# Nanobody mutations against an Acidiphilium DUF2380 protein

The target is a DUF2380 domain-containing protein from Acidiphilium.

Target sequence: MAFCIGPSVALAHQPTAGAKILVEPFDLFDTSIDHRAFVLADQKRWLVDAVTAMRSELADNKKLTVVNGAVTERATASALNSYQHPSACRSCAIDAARSAGAQYVFIGSIHKVSDLIIYMRGELDSVGHSQPLMVKSMEVKADNKTMILRAAATMVSAINRNLLLKNERP

Starting nanobody, numbered sequentially along the chain: QVQLVESGGGLVRPGGSLRLSCAASGSLSSEVVMGWYRQAPGKQRELVARITTSGRADYADSVKGRFTISRDNAKNAVYLQMNSLKPEDTAVYYCNAIDIDRNPRQYWGQGTQVTVSS

Here is the predicted structure of the unmutated complex.
């Protein structure tokens, strides 16, 4: 009888190894007055670099399987229909994750308020939960590739920490 | 529900000064950008100044060196000190808040008139 109430019951509530995560491309919300074409092109490229880096870094977590980028784009396009921003439709992002067989979805965005005032916002959702597992906003100290990639790496660390906490550390 | 309430507008002669105030009623998140926009008759609304919770500020070129934005985080209030006012500064001035944590959500005040004329 005592053997039925051990710690192993608590671990049964956590995702098993190989849980899938869908990582959405970053949305860009730009209310700055900087409309120069090369600046806009650089930002779009850096956001692609950021999501690519996040997917690669998350793939190092042996407890996760990262949904392929091309599969992600198709699932997102199907779930959003005419909607332009995954970050504006949490339910659409969850639907994309569900259709891709993923248990988790990450929704990232860059909010460029000016050339000097830039934030990265990240949200981690579980398909089975009504509330996000994580919402994190952080100031990006400069509008360049290095600082955008550093912020993305911080988001990866936050994702991994949240998933470790759900599994209760030994 | 967040509401922004402006005060401090009025009529002033060229070269004069005014100080605008804006306070938020209700709850804002911890990462909020507050600022001022203006709109003259027949023109588009344009940025004047904005400031982060950490105090980093951004100004339109036309007001740099003449206007100073500041904030009181405890009161969720933002202020605009306008010096060396010119007739072209005549506009309705709107308080703005961008709540980054709420993906982002913008809030606007009703506006306060600033008129610079002799």
């Amino acid at each position: 009888m005592a053997f039925c109430i051990g710690p192993s019951v608590a671990l049964a509530h956590q995702p098993t190894a190989g849980a899938k995560i869908l990582v959405e491309p970053f949305d860009l919300f730009d209310t700055s007055i900087d409309h120069r074409a090369f600046v806009l092109a650089d930002q779009k490229r850096w956001l692609v670099d950021a999501v690519t880096a996040m997917r690669s870094e998350l793939a190092d977590n042996k407890k996760l399987t990262v949904v392929n980028g091309a599969v992600t784009e198709r699932a997102t396009a199907s779930a959003l229909n005419s909607y332009q921003h995954p970050s504006a439709c949490r339910s659409c992002a969850i639907d994309a994750a569900r259709s891709a067989g993923a248990q988790y979805v990450f929704i990232g965005s860059i909010h460029k308020v000016s050339d000097l005032i830039i934030y990265m916002r990240g949200e981690l959702d579980s398909v089975g939960h009504s509330q996000p597992l994580m919402v994190k906003s952080m100031e990006v100290k400069a509008d360049n590739k290095t600082m955008i990639l550093r912020a993305a790496a911080t988001m990866v660390s936050a994702i991994n920490r949240n998933l470790l906490l759900k599994n209760e550390r030994p | 529900q967040v509401q922004l309430v402006e005060s401090g507008g009025g009529l002033v002669r060229p070269g004069g000064s005014l100080r605008l105030s804006c306070a938020a009623s209700g709850s804002l998140s911890s990462e909020v950008v507050m600022g001022w926009y203006r709109q003259a008759p027949g023109k588009q609304r344009e940025l004047v100044a904005r400031i982060t919770t950490s105090g980093r500020a951004d100004y339109a070129d036309s007001v740099k060196g003449r206007f100073t934005i500041s904030r009181d985080n405890a009161k969720n209030a933002v202020y605009l000190q306008m010096n060396s006012l010119k007739p072209e500064d005549t506009a309705v001035y709107y308080c703005n808040a961008i709540d980054i944590d709420r993906n982002p959500r913008q809030y606007w005040g009703q506006g306060t008139q600033v008129t610079v004329s002799s």

All structures and binding outcomes here are computed, and none has been tested by experiment.

## Candidate 1: Asn103→Tyr

Adding Asn103→Tyr to the binder is predicted to make binding much tighter. In CDR3, Asn103 hydrogen-bonds to the backbone of target Ser87 and rests against target Arg121. Tyrosine instead lies against Ala88 in a target helix. Binder Arg102 also reaches Ala88, while binder Asp101 trades a hydrogen bond with target Ser137 for a salt bridge with Arg121. The larger ring may seat the loop better against the helix. This candidate becomes the working design.

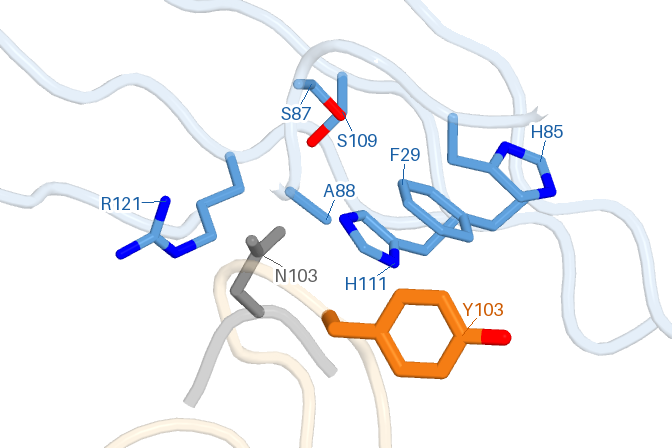
Asn103→Tyr, with the old side chain gray, the new one orange, and target residues including Ser87, Ala88 and Arg121 blue. Here and below, any dashes link polar atoms that lie close in one sampled model; the description keeps to bonds found in a majority of the models.

## Candidate 2: Arg50→Lys and Arg102→Gln

With Arg50→Lys and Arg102→Gln, predicted affinity for the target decreases sharply. In CDR2, Lys50 keeps arginine's contact with target Val113 but loses Ile117. In CDR3, Arg102 touches target Ala88, Arg90 and Arg121 and forms a salt bridge with Glu123, whereas glutamine finds no lasting partner. Removing a positive charge near the target's arginines apparently fails to repay these losses, though neither mutation is isolated. Both are dropped.

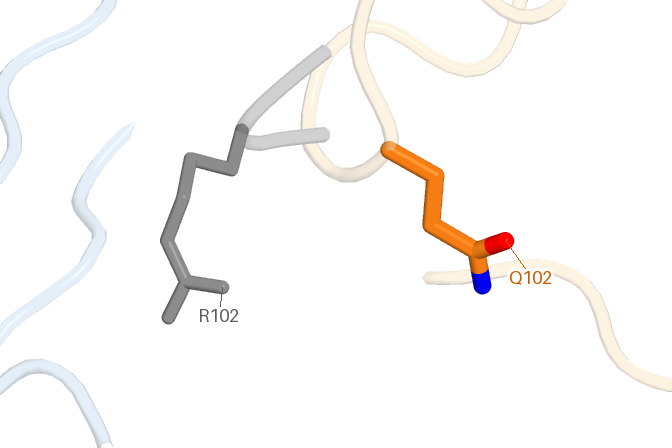
Arg102→Gln, with the old binder overlaid on the new pose and no target residue near enough to draw.

## Candidate 3: Asp101→His and Pro104→Ser

Comment on Asp101→His with Pro104→Ser: seems not to matter for predicted binding. His101 gives up the salt bridge to target Arg121 for a backbone hydrogen bond, lies along target Val135, Lys136 and Ser137, and hydrogen-bonds to that serine. Ser104 replaces proline's packing against target Phe29 and His111 with a hydrogen bond to His111. Gains and losses across CDR3 plausibly cancel, and the working design stands.

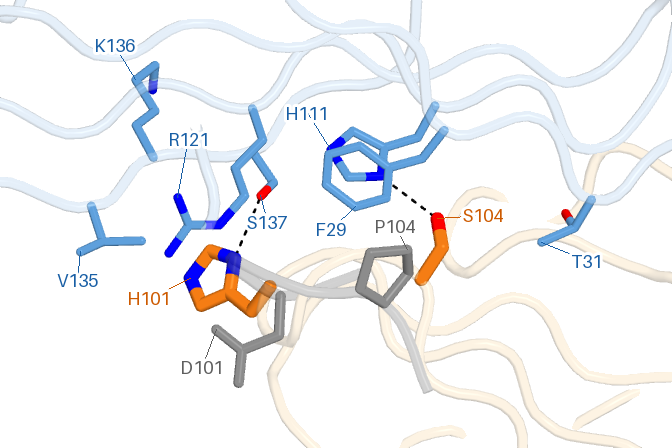
Asp101→His and Pro104→Ser among target Phe29, His111, Arg121, Val135 and Ser137.

## Candidate 4: Ser54→Asp and Asp101→Thr

The expected effect of Ser54→Asp with Asp101→Thr is that binding gets weaker. Ser54 in CDR2 hydrogen-bonds to target Glu139, but aspartate holds no stable contact, perhaps because the acids repel each other. Thr101 loses the salt bridge to target Arg121 and only grazes that residue and His111. Either mutation could be responsible, and neither is kept.

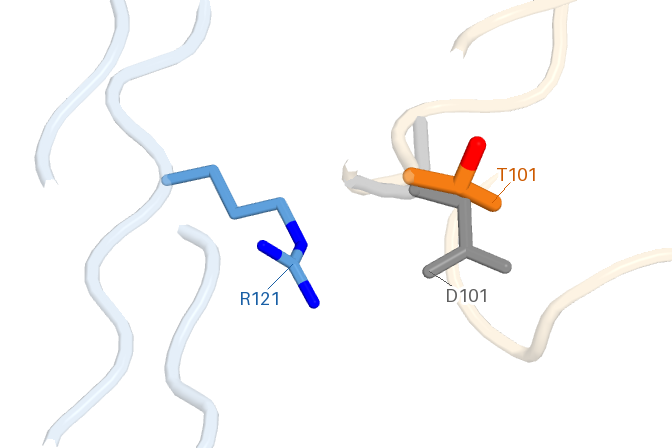
Asp101→Thr beside target Arg121.

## Candidate 5: Thr52→Val

The modeled affinity conferred by Thr52→Val roughly equals that of the working design. Thr52 in CDR2 touches target Ile117 and Glu139. Valine, similar in shape but lacking the hydroxyl, keeps only Ile117. Hydrogen bonds from binder Ser54 to target Glu139 and from binder Arg56 to the backbone of target Lys141 also disappear, so the contacts do not explain the even result. Threonine stays.

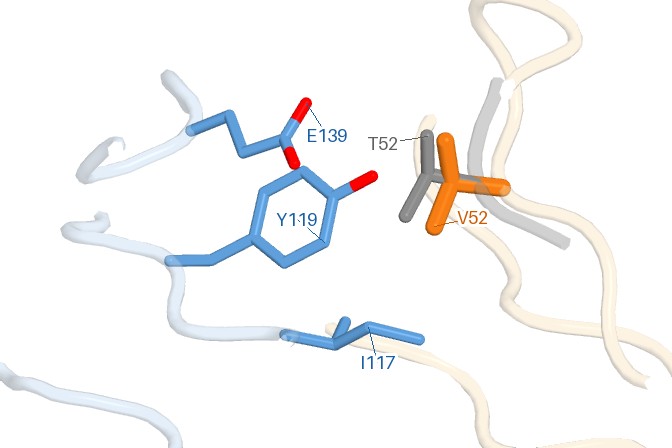
Thr52→Val near target Ile117, Tyr119 and Glu139.

## Candidate 6: Thr52→Ser

Adding Thr52→Ser to the binder should, by prediction, make binding tighter. Serine still touches target Ile117 and now hydrogen-bonds to Glu139, which threonine only leans against. Next door, binder Thr53 gains backbone and side-chain hydrogen bonds with target Tyr119. Shedding a methyl group while keeping the hydroxyl may let CDR2 settle against the target's strands. That seems to outweigh the loss of binder Arg56's salt bridge to Glu139 and the approach of binder Glu31 to the same acid. Ser52 enters the working design.

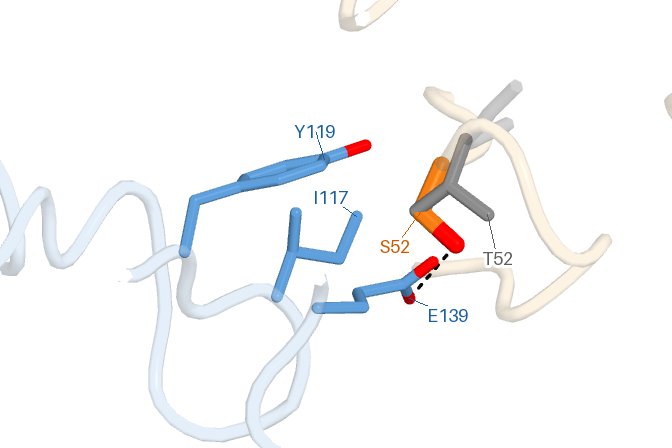
Thr52→Ser near target Ile117, Tyr119 and Glu139.

## Candidate 7: Asp58→Met

In the event of Asp58→Met, affinity is expected to decrease steeply. Asp58 in CDR2 hydrogen-bonds to Ser114 in a target loop. Methionine still touches that serine but loses the bond, and farther away binder Arg102 leaves target Ser87. The serine hydroxyl appears to need a good acceptor, a role that a largely nonpolar side chain fills poorly. The mutation is dropped.

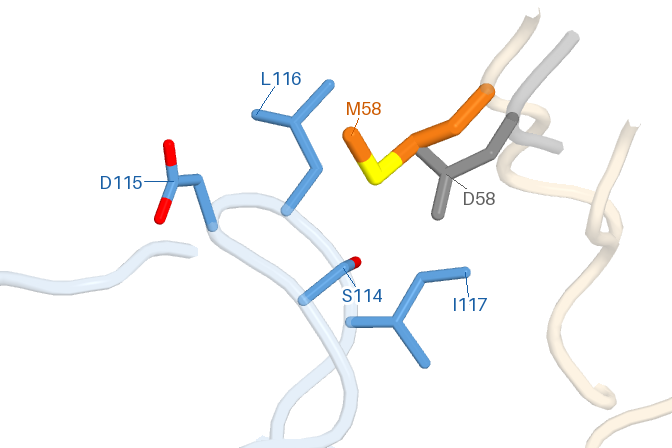
Asp58→Met facing target Ser114, Asp115, Leu116 and Ile117.

## Candidate 8: Asp58→Glu and Pro104→Gly

Comment on Asp58→Glu with Pro104→Gly: seems to help predicted binding. Glutamate preserves the hydrogen bond to target Ser114, and its longer chain also lies against Leu116 and Ile117. Gly104 gives up proline's packing against target Phe29 and His111, only brushing the latter.

Other CDR3 contacts shift too. Binder Ile100 reaches target Ser137, and binder Asp101 swaps its salt bridge with target Arg121 for a backbone hydrogen bond and contact with Val135. Binder Arg102 leaves target Ser87 and Ala88. The gain could come from the longer acid, a more flexible loop or both. Both mutations join the working design.

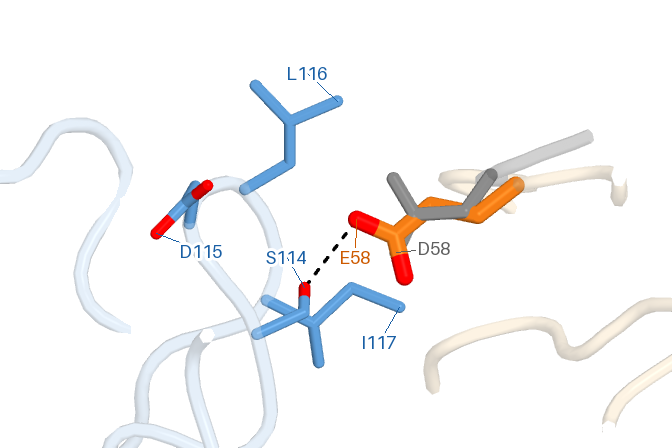
Asp58→Glu facing target Ser114, Asp115, Leu116 and Ile117.

## Candidate 9: Val33→Tyr and Arg56→Lys

The computed effect of Val33→Tyr with Arg56→Lys is that binding gets weaker. In CDR1, Tyr33 touches target Val113 and Tyr119, as valine does. In CDR2, Lys56 keeps arginine's hydrogen bonds to the backbones of target Leu116 and Lys141, loses its packing against Lys141 and adds a salt bridge with Glu139. These contacts offer no clear reason for the decline. The pair is set aside.

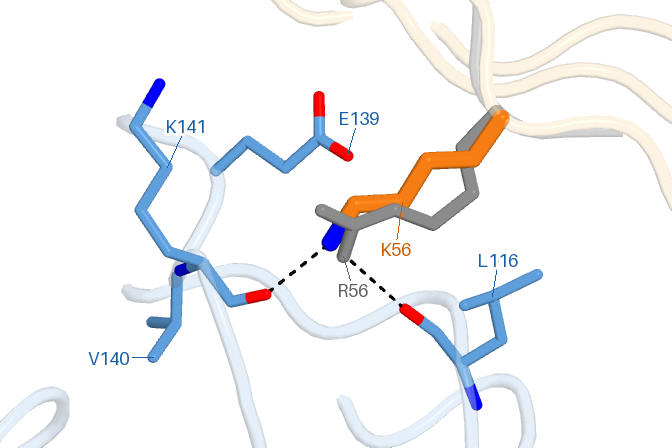
Arg56→Lys beside target Leu116, Glu139 and Lys141.

## Candidate 10: Arg56→Tyr

The predicted affinity with Arg56→Tyr about matches that of the working design. Arginine's hydrogen bonds to the backbones of target Leu116 and Lys141 go, and the ring rests on Leu116 and Ile117, while binder Glu58 loses touch with Leu116. Nonpolar packing appears able to stand in for the polar contacts here, without improving on them. Arg56 stays.

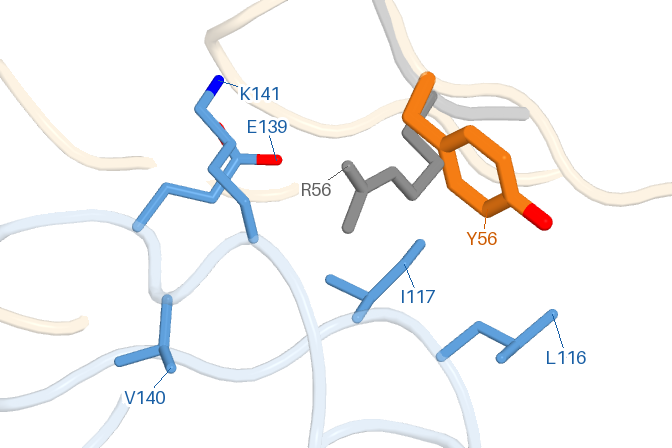
Arg56→Tyr beside target Leu116, Ile117 and Lys141.

## Candidate 11: Ile100→Tyr

Adding Ile100→Tyr to the binder is expected to make binding weaker. Ile100 in CDR3 sits against target His111, Tyr119 and Ser137. Tyrosine keeps His111 and Tyr119, adds Val113 and makes a backbone hydrogen bond to Ser137. Binder Asp101 also gains bonds to that serine, but binder Tyr103 loses its hydrogen bond to target Glu123. Fitting the ring may disturb the rest of the loop, though the contacts alone do not settle this. Ile100 is retained.

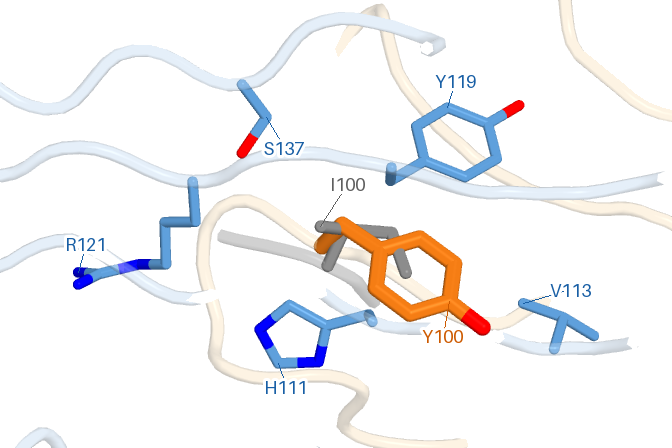
Ile100→Tyr among target His111, Val113, Tyr119 and Ser137.

## Candidate 12: Glu58→Phe

With Glu58→Phe, modeled affinity for the target decreases greatly. The ring touches target Ser114 but cannot replace glutamate's hydrogen bond, and the contacts with target Leu116 and Ile117 vanish as well. As with methionine, simply filling the space beside the serine seems a poor substitute for bonding to it. Glu58 is retained.

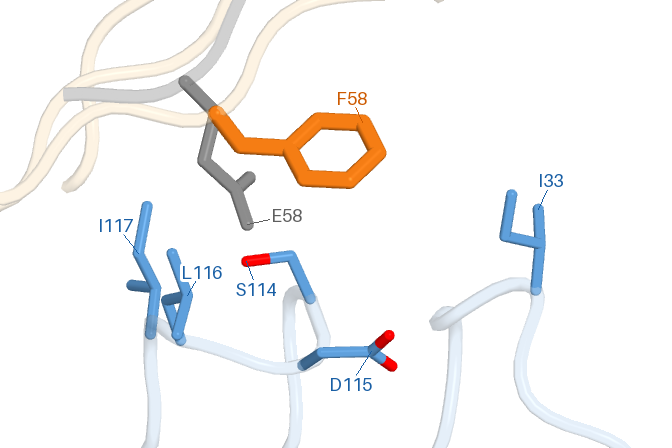
Glu58→Phe facing target Ser114, Leu116 and Ile117.

## Candidate 13: Ser52→Met

Comment on Ser52→Met: seems to hurt predicted binding badly. Methionine touches more of the target, spanning Val113, Ile117, Tyr119 and Glu139, but it loses serine's hydrogen bond to Glu139. Binder Glu31 also leaves target Tyr119, and binder Arg56 loses its bond to the backbone of target Lys141. A long side chain in this spot probably pushes its neighbors out of place. Ser52 stays.

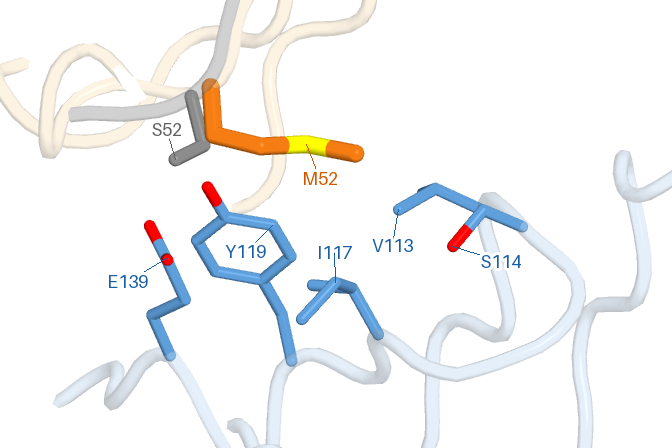
Ser52→Met among target Val113, Ile117, Tyr119 and Glu139.

## Candidate 14: Val33→Tyr

The predicted effect of Val33→Tyr alone is that binding gets much weaker. Both side chains touch target Val113 and Tyr119, and binder Thr53 even gains packing against Tyr119, so lost contacts are not the explanation. The ring may be too bulky for a site that valine already fills. The result points to Tyr33 as the liability in candidate 9, where Lys56 may soften the penalty. Val33 stays.

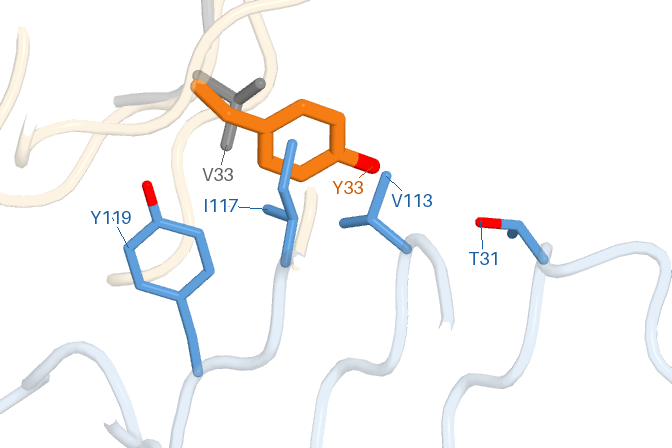
Val33→Tyr near target Val113, Ile117 and Tyr119.

## Candidate 15: Arg56→Tyr and Glu58→Ile

The computed affinity conferred by Arg56→Tyr with Glu58→Ile trails that of the working design. Tyr56 again exchanges bonds to the target backbone for contact with Leu116 and Ile117. Ile58 touches only target Ile117 and loses the hydrogen bond to Ser114, which binder Arg50 picks up, perhaps limiting the damage. Since Tyr56 alone is about neutral, Ile58 is the likelier cause. Neither is kept.

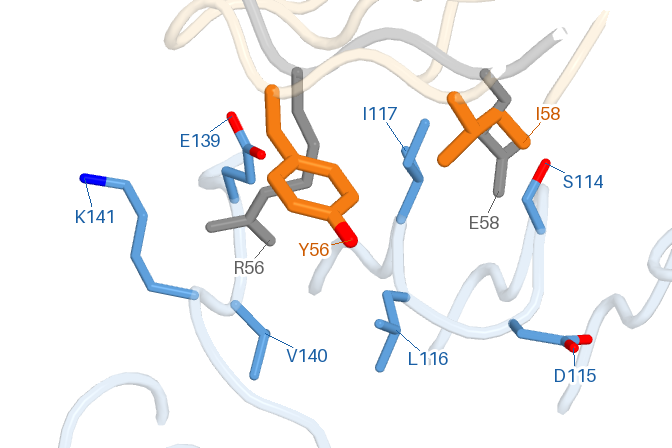
Arg56→Tyr and Glu58→Ile beside target Ser114, Leu116, Ile117 and Lys141.

## Candidate 16: Ser52→Ile and Ser54→Asp

Adding Ser52→Ile and Ser54→Asp to the binder makes modeled binding weaker. Both serines hydrogen-bond to target Glu139. Ile52 retains only the contact with target Ile117, and Asp54 puts a negative charge next to Glu139. Between them, binder Thr53 loses its hydrogen bonds with target Tyr119. Breaking this polar network is a plausible cause, though each mutation's share is unknown. Both are dropped.

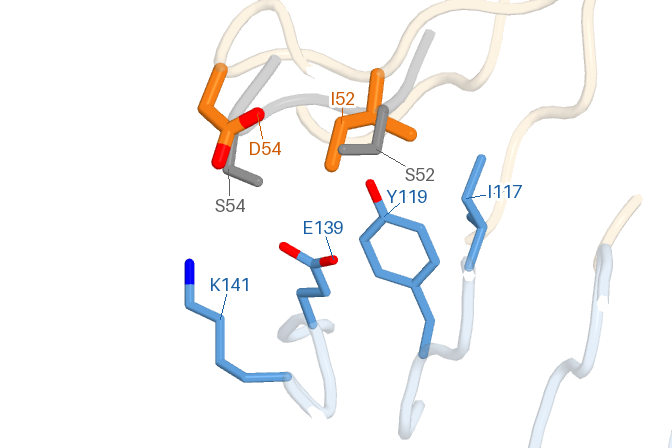
Ser52→Ile and Ser54→Asp near target Ile117, Tyr119 and Glu139.

## Candidate 17: Ile98→Met

In the event of Ile98→Met, affinity is predicted to stay about where it is. Ile98 in CDR3 hardly reaches target Val113, while the longer methionine settles against it. The added contact appears to be worth little, and the working design keeps Ile98.

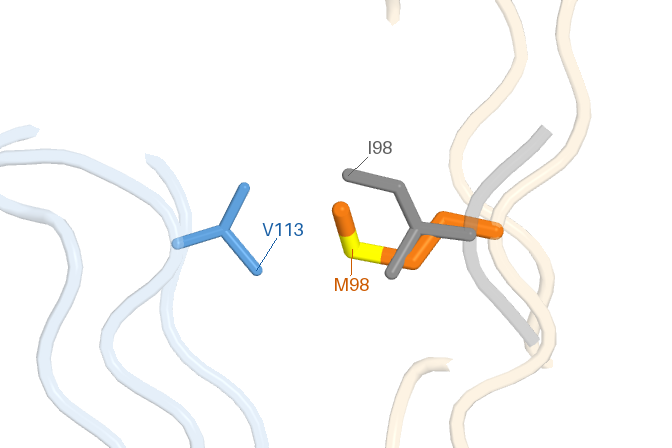
Ile98→Met beside target Val113.

## The final design

The best design overall is candidate 8, which carries Thr52→Ser, Asp58→Glu, Asn103→Tyr and Pro104→Gly. It is predicted to bind far better than the starting nanobody, and its interface is modeled with confidence.

Final sequence: QVQLVESGGGLVRPGGSLRLSCAASGSLSSEVVMGWYRQAPGKQRELVARISTSGRAEYADSVKGRFTISRDNAKNAVYLQMNSLKPEDTAVYYCNAIDIDRYGRQYWGQGTQVTVSS

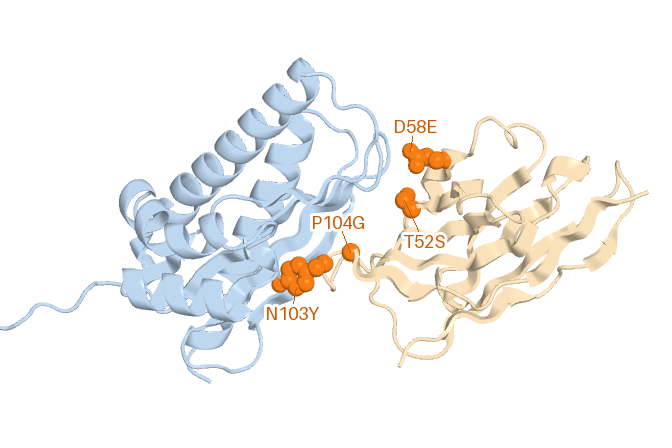
The whole final complex, with the target pale blue, the binder pale orange and the side chains that differ from the start as orange spheres.

## What this target wants from a binder

In CDR2, the predictions favor small hydroxyl side chains facing target Glu139. Binder Ser52 and Ser54 both hydrogen-bond to it, while Thr53 between them bonds to target Tyr119. At binder position 58 they favor an acid that accepts a hydrogen bond from target Ser114. Glutamate also reaches target Leu116 and Ile117, though its advantage over aspartate is seen only together with binder Gly104.

In CDR3, the predictions favor tyrosine at 103, which in the final model lies against target Ser87, Ala88 and Arg121 and hydrogen-bonds to Arg121, Glu123 and the Ser87 backbone. Over the target surface formed by His111, Val113 and Tyr119, they favor the binder's compact aliphatic Val33 and Ile100. Binder Arg50 and Arg102 look worth keeping, judging from their joint replacement. There is more latitude at binder position 56, which tolerates tyrosine, and at 98, which tolerates methionine.

The predictions argue against nonpolar side chains at binder position 58, a long one at 52, tyrosine at 33 or 100, and probably an acid at 54. At these positions, a snug fit and well-matched hydrogen bonds appear to matter more than touching more of the target.